Engineer: What are we starting with, and how does it sit?

Analyst: The target is an Rrf2 family transcriptional regulator from a Chloroflexota bacterium, possibly just one domain of it. The binder is a nanobody, and numbering runs sequentially along each chain.

Target sequence: MLSRRADYGVRAMLDVALQSPTNRLVVAEIAERQSIPAHFLAKIVPRLARAGLLQTSLGASGGVTLAVPADQITLLQIIEAIDGPLTLNLCSIDPIQCHQSKDCVLLDVWCNAQTKLNETLAQTRLVDLVAHQRRVASENKS

Starting nanobody: EVQLVESGGGVVQPGGSLRLSCVASRIISRLGTVAWYRQTPGNQRDWLATIFSTGSTNYADSVKGRFTVSRDNAKNTVYLQMNSLRPEDTALYYCRDLPRDYWGQGTLVTVSS

This is the structural model for those sequences.
Amino acid sequence: MLSRRADYGVRAMLDVALQSPTNRLVVAEIAERQSIPAHFLAKIVPRLARAGLLQTSLGASGGVTLAVPADQITLLQIIEAIDGPLTLNLCSIDPIQCHQSKDCVLLDVWCNAQTKLNETLAQTRLVDLVAHQRRVASENKS
Amino acid sequence: EVQLVESGGGVVQPGGSLRLSCVASRIISRLGTVAWYRQTPGNQRDWLATIFSTGSTNYADSVKGRFTVSRDNAKNTVYLQMNSLRPEDTALYYCRDLPRDYWGQGTLVTVSS
Repeated sequence: MLSRRADYGVRAMLDVALQSPTNRLVVAEIAERQSIPAHFLAKIVPRLARAGLLQTSLGASGGVTLAVPADQITLLQIIEAIDGPLTLNLCSIDPIQCHQSKDCVLLDVWCNAQTKLNETLAQTRLVDLVAHQRRVASENKS
Repeated sequence: EVQLVESGGGVVQPGGSLRLSCVASRIISRLGTVAWYRQTPGNQRDWLATIFSTGSTNYADSVKGRFTVSRDNAKNTVYLQMNSLRPEDTALYYCRDLPRDYWGQGTLVTVSS
């Protein structure tokens, strides 16, 4: 299951991308715009930075920016940076056996579902989410 | 405890190459997202590269084109291939299985003539 931390992390990354490329964002402002509890975001930002998705700086001009362009960031990368590999079931405990056991027909189903989930999330780029968000915002103003 | 072990460091001349390994202990059944960092004395750790479970990679500008991260899931190992090494690449190199927050001892790379 997608954790609350991962959900908040995706929303934080989207907020940073919406304001990029030149603006260094204050973490507290990201939390306010995205309705993320500040204590959650304080734990999420370091995980995103360690994975090379955000760049952080300290001091009076401190804040966050994207560490790499939004077209190189996928939804799956964000989730993995926060929670580690997204796994549906026991397939992740013994991934080598997942495809080889004829006694585990349910494991074959879970492995196939896991593969399709990963493909979907890996194909979803942060830049695409930005474009979608801007389209929705434009339609709501009309 | 769950541990990652870095190895492959050493002394090399400028322009040389080294390959670092990041090996999971037997307690970790499969590595997920792995990132490489380096640190010089008195400085903070710098992010270098990340390889995600799908094999996709991101690099810091300072190493892009010179360093390549790769993974071998059968060996539960991630590699950092470092080419065209410069004296400023001298540092202690670390890997981590994200999102874990534990740092080991690292492996020392020294680039000098």

All structures and outcomes here come from computational prediction, and none has been confirmed by experiment.

The nanobody's CDR2 lies against a target helix carrying L76, Q77 and E80. Binder F52 rests on Q77 and E80, S56 hydrogen-bonds to Q77, and both S53 and CDR1's T33 hydrogen-bond to E80. Framework residues Y37 and W47, with L98 in CDR3, cover the target's R50 to G52 stretch, while binder D101 forms a salt bridge with R50.

Engineer: What does F52Y do in CDR2?

Analyst: The modelled interface deteriorates sharply. Phenylalanine lies against target Q77 and E80, but with tyrosine the complex has no reliable placement. The added hydroxyl may lack room or a partner there.

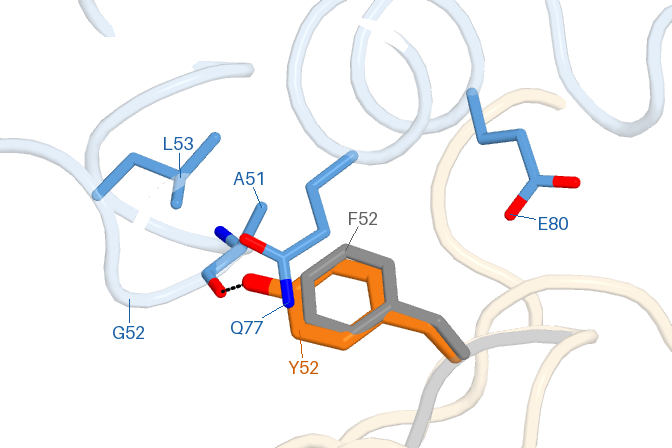
F52Y near target L53, Q77 and E80, with the old side chain gray, the new one orange and target residues blue. In every panel, a dashed line is a polar contact in that particular model; the text counts only contacts that most of the models share.

Engineer: And F52V, at the same position?

Analyst: It is strongly disfavored by the calculation, again without a trustworthy pose. Valine is hydrophobic but short and branched, so it probably cannot cover the surface the ring does. Both size and polarity seem to matter here.

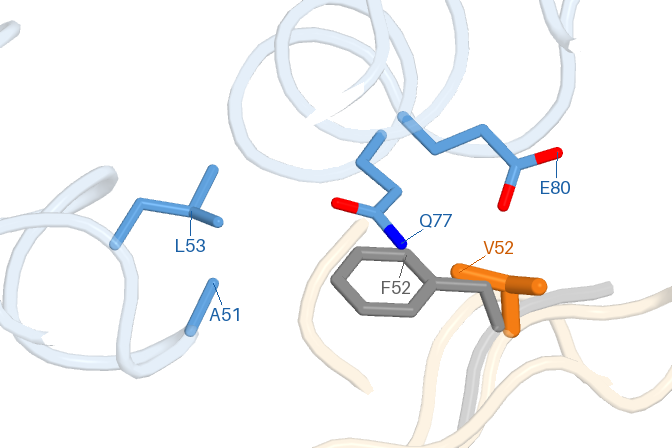
F52V laid onto the earlier design's pose, near target L53, Q77 and E80.

Engineer: What about T33N in CDR1?

Analyst: The predicted effect is strongly negative. Threonine hydrogen-bonds to target E80, whereas asparagine only grazes it, and the bond from binder S53's backbone to E80 also disappears. Asparagine can donate hydrogen bonds, but its shape apparently suits this spot poorly and unsettles the neighboring loop.

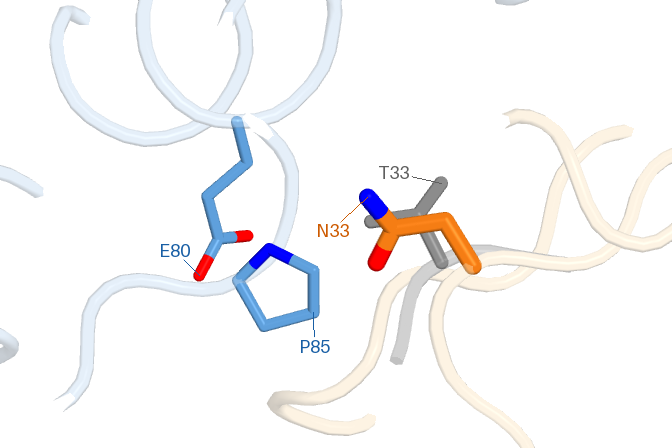
T33N beside target E80 and P85.

Engineer: How does S56R fare in CDR2?

Analyst: It underperforms badly in silico. The small serine hydrogen-bonds to target Q77, and with arginine no dependable pose emerges. A long, charged side chain may be too much to fit so close to the helix.

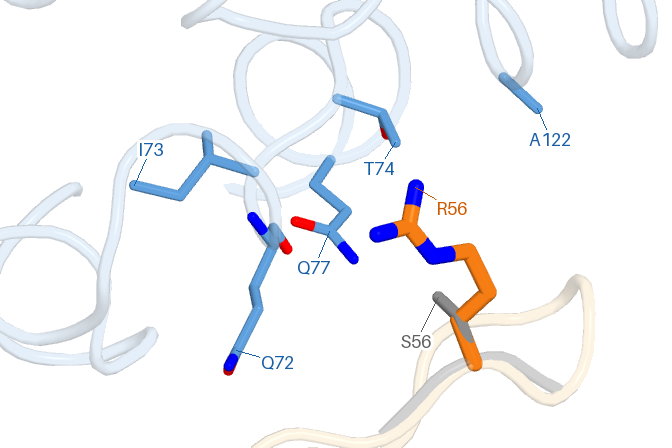
S56R laid onto the earlier design's pose, near target Q72, T74 and Q77.

Engineer: What happens with S29I in CDR1?

Analyst: The modelled interface deteriorates. Serine just brushes target I93, and isoleucine makes no lasting contact, so the extra hydrophobic surface finds no partner. Such a small contact change does not really explain the loss.

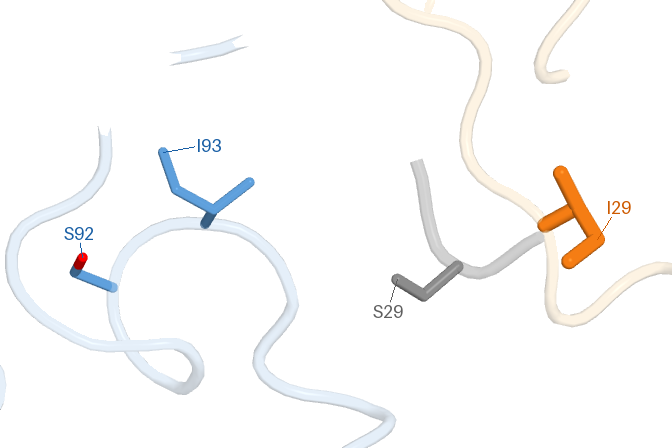
S29I near target S92 and I93.

Engineer: What comes of R30S+F52Y+S56N?

Analyst: This candidate is heavily disfavored by the calculation. In the parent sequence, the best design so far, these positions touch target P95, Q77 and E80, but the candidate cannot be placed with confidence. F52Y does similar damage alone, so we learn little about the other two mutations.

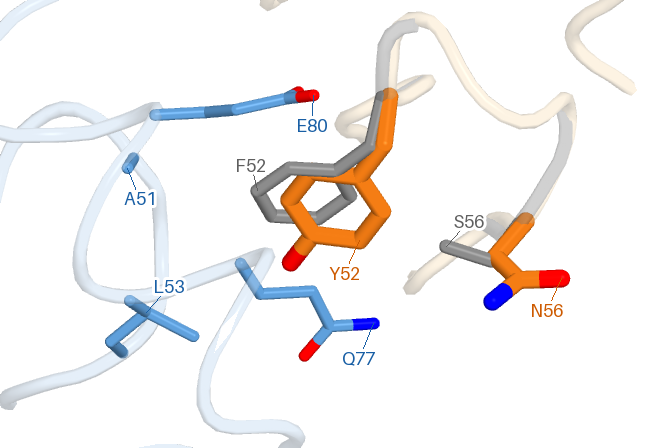
F52Y and S56N laid onto the earlier design's pose, near target L53, Q77 and E80.

Engineer: What does G32R do in CDR1?

Analyst: Its predicted effect is negative. Glycine hardly reaches target P85, while arginine settles against it, so added contact does not guarantee a better design. Arginine's bulk or charge may carry a cost that the contacts do not show.

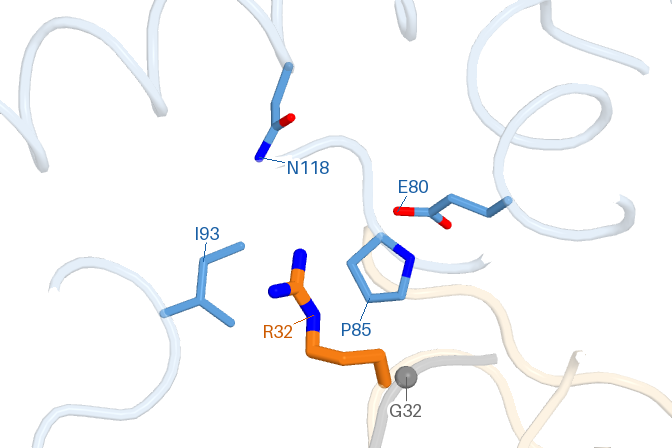
G32R near target E80, P85 and I93.

Engineer: And R100E in CDR3?

Analyst: It outperforms the starting design in silico and becomes the parent sequence. Neither residue touches the target consistently, and binder D101 even loses its salt bridge with target R50, so the contacts offer no explanation. One possibility is that a less positive CDR3 suits a target surface carrying R47 and R50.

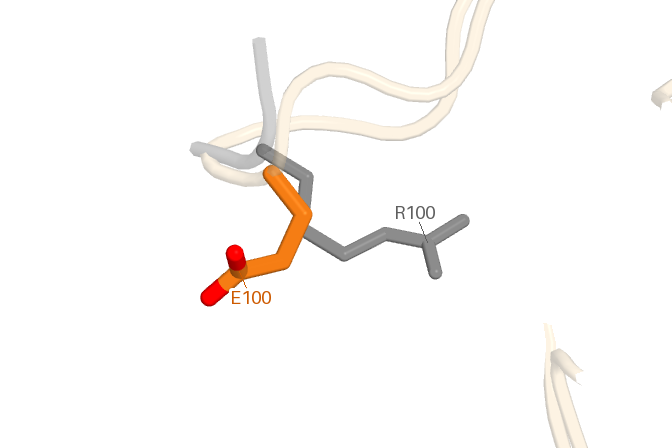
R100E, with no target residue close enough to be drawn.

Engineer: With that in place, what about R30N in CDR1?

Analyst: The calculation disfavors it. In the current parent sequence, R30 forms a salt bridge with target D94, while the shorter, neutral asparagine makes no persistent contact. Binder D101 regains its bridge to target R50, but that apparently does not compensate.

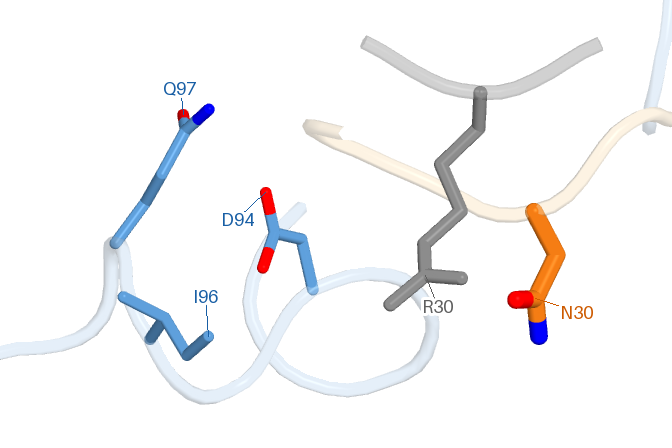
R30N near target D94, I96 and Q97.

Engineer: How does N58I do in CDR2?

Analyst: The modelled interface improves, and the mutation is carried forward. Asparagine touches target V68 and hydrogen-bonds to Q77. Isoleucine gives up that bond but nestles against G52, L53 and V68. This loop patch is largely nonpolar, so covering it with a hydrophobic side chain is plausibly worth more than the polar contact.

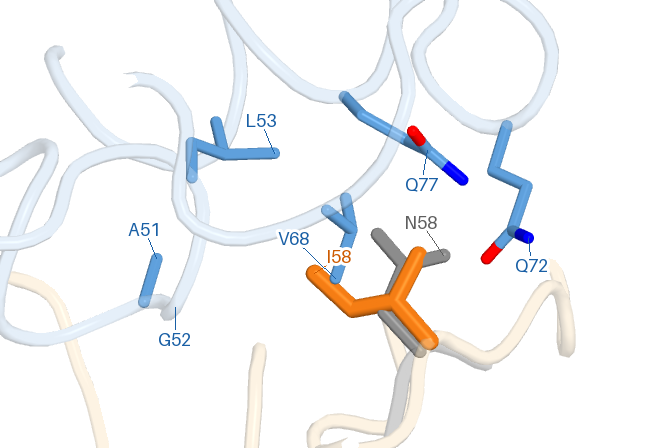
N58I beside target G52, L53, V68 and Q77.

Engineer: What is the result of T33N+F52Q+I58W?

Analyst: The predicted effect is severely negative, and no credible pose remains. The candidate replaces the threonine bonded to target E80, the ring against Q77 and E80, and the isoleucine on the V68 patch. T33N is already costly alone, so we cannot tell how much the polar glutamine or bulky tryptophan adds.

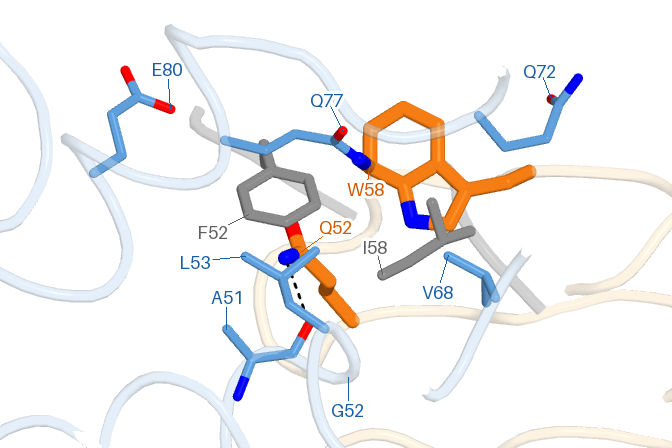
I58W and F52Q near target L53, V68, Q77 and E80.

Engineer: What about G32N+T33F+T54D, across CDR1 and CDR2?

Analyst: This candidate outperforms the parent sequence in silico and replaces it. F33 trades threonine's hydrogen bond to target E80 for packing against A51, E80 and A81, where the small alanines plausibly leave room for a ring. D54 rests on target L76, which threonine only skims, and position 32 has no regular contact before or after.

Nearby, binder F52 leaves E80 and picks up target L53, and L98 gains a backbone hydrogen bond to R50. The new ring is a tempting explanation, but no candidate isolates it, so the gain belongs to the set.

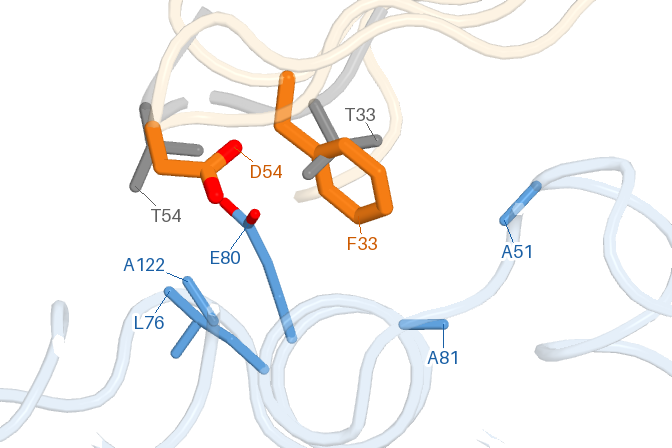
T33F and T54D near target A51, L76, E80 and A81.

Engineer: What does Y59N change in CDR2?

Analyst: The predicted effect is essentially neutral, so the parent sequence keeps its tyrosine. Both side chains only graze target V68, although binder I58 picks up contact with target L53. Position 59 seems to contribute little directly.

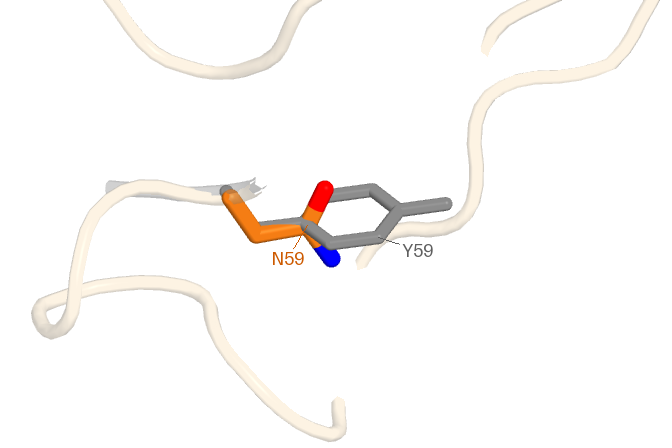
Y59N, with no target residue near enough to be drawn.

Engineer: And I28V+L98F+D101A, in CDR1 and CDR3?

Analyst: The modelled interface deteriorates. F98 still lies against target R50 and A51 but lacks leucine's backbone hydrogen bond to R50, and alanine removes the salt bridge that D101 makes with R50 in this parent sequence. Position 28 stays clear of the target.

Binder W47 gains contact with A51, but R96 loses R50 and F52 loses L53. A looser hold around R50 is a reasonable inference, though no single mutation can be blamed.

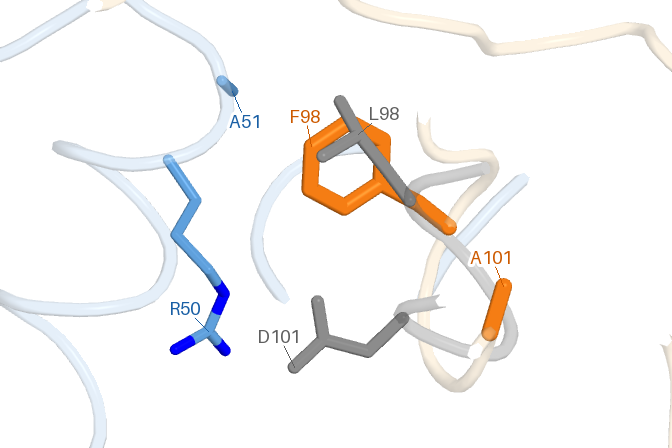
L98F and D101A beside target R50 and A51.

Engineer: How does I58Y+L98I+D101Y turn out?

Analyst: It underperforms by a wide margin in silico, and the pose shifts. Y58 gives up target G52 while touching L53 and V68 and hydrogen-bonding to Q77 and the Q72 backbone. I98 moves from R50 and A51 to D83 and G84, and Y101 has no stable contact in place of the salt bridge.

Binder W47 slides from V68 to R50 and A51, and D54 leaves L76. The new hydrogen bonds seem unable to pay for this rearrangement, whichever mutation drives it.

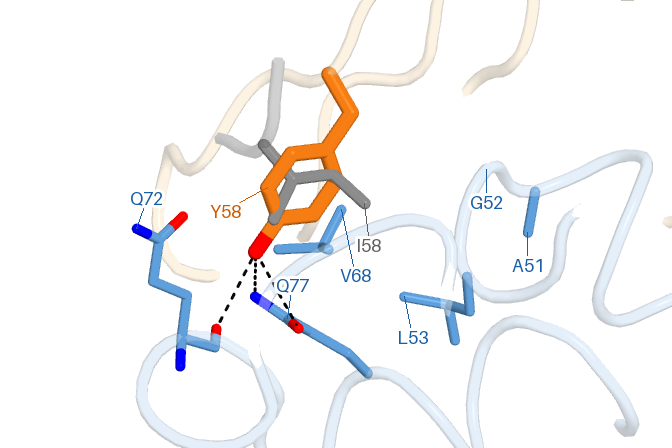
I58Y near target L53, V68, Q72 and Q77.

Engineer: Which design comes out best overall?

Analyst: The one carrying G32N+T33F+T54D+N58I+R100E. It far outperforms the start in silico, and its predicted interface is confident.

Final nanobody: EVQLVESGGGVVQPGGSLRLSCVASRIISRLNFVAWYRQTPGNQRDWLATIFSDGSTIYADSVKGRFTVSRDNAKNTVYLQMNSLRPEDTALYYCRDLPEDYWGQGTLVTVSS

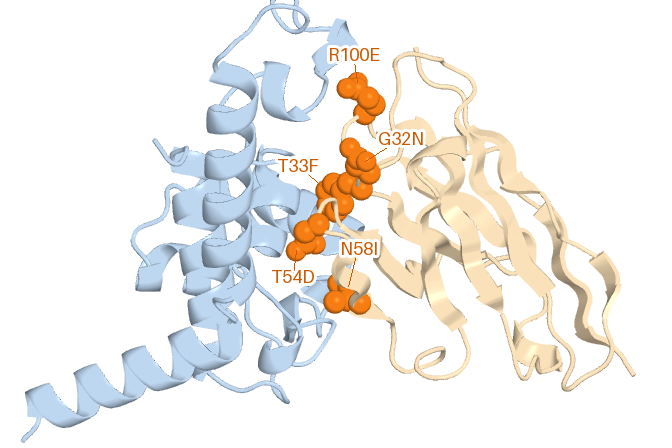
The final complex, with the target pale blue, the binder pale orange and side chains that differ from the start as orange spheres.

Engineer: So what does this target want from a binder?

Analyst: The predictions favor hydrophobic cover edged with polar contacts. That means phenylalanine at binder position 52 against target L53 and Q77, and isoleucine at 58 joining W47 over G52 and V68. F33 over A51, E80 and A81 is favored as part of a set with N32 and D54. Small hydroxyl side chains complete this face, with S53 bonding to E80, S56 to Q77 and T50 to the A51 backbone.

Around target R50, the best model keeps binder Y37, L98 and the acidic D101, although that salt bridge comes and goes. The calculation also prefers glutamate to arginine at 100, and arginine to asparagine at 30.

It argues against tyrosine or valine at 52, asparagine at 33, arginine at 32 or 56, and isoleucine at 29. Both candidates that replace L98 and D101 together also lose ground in the predictions.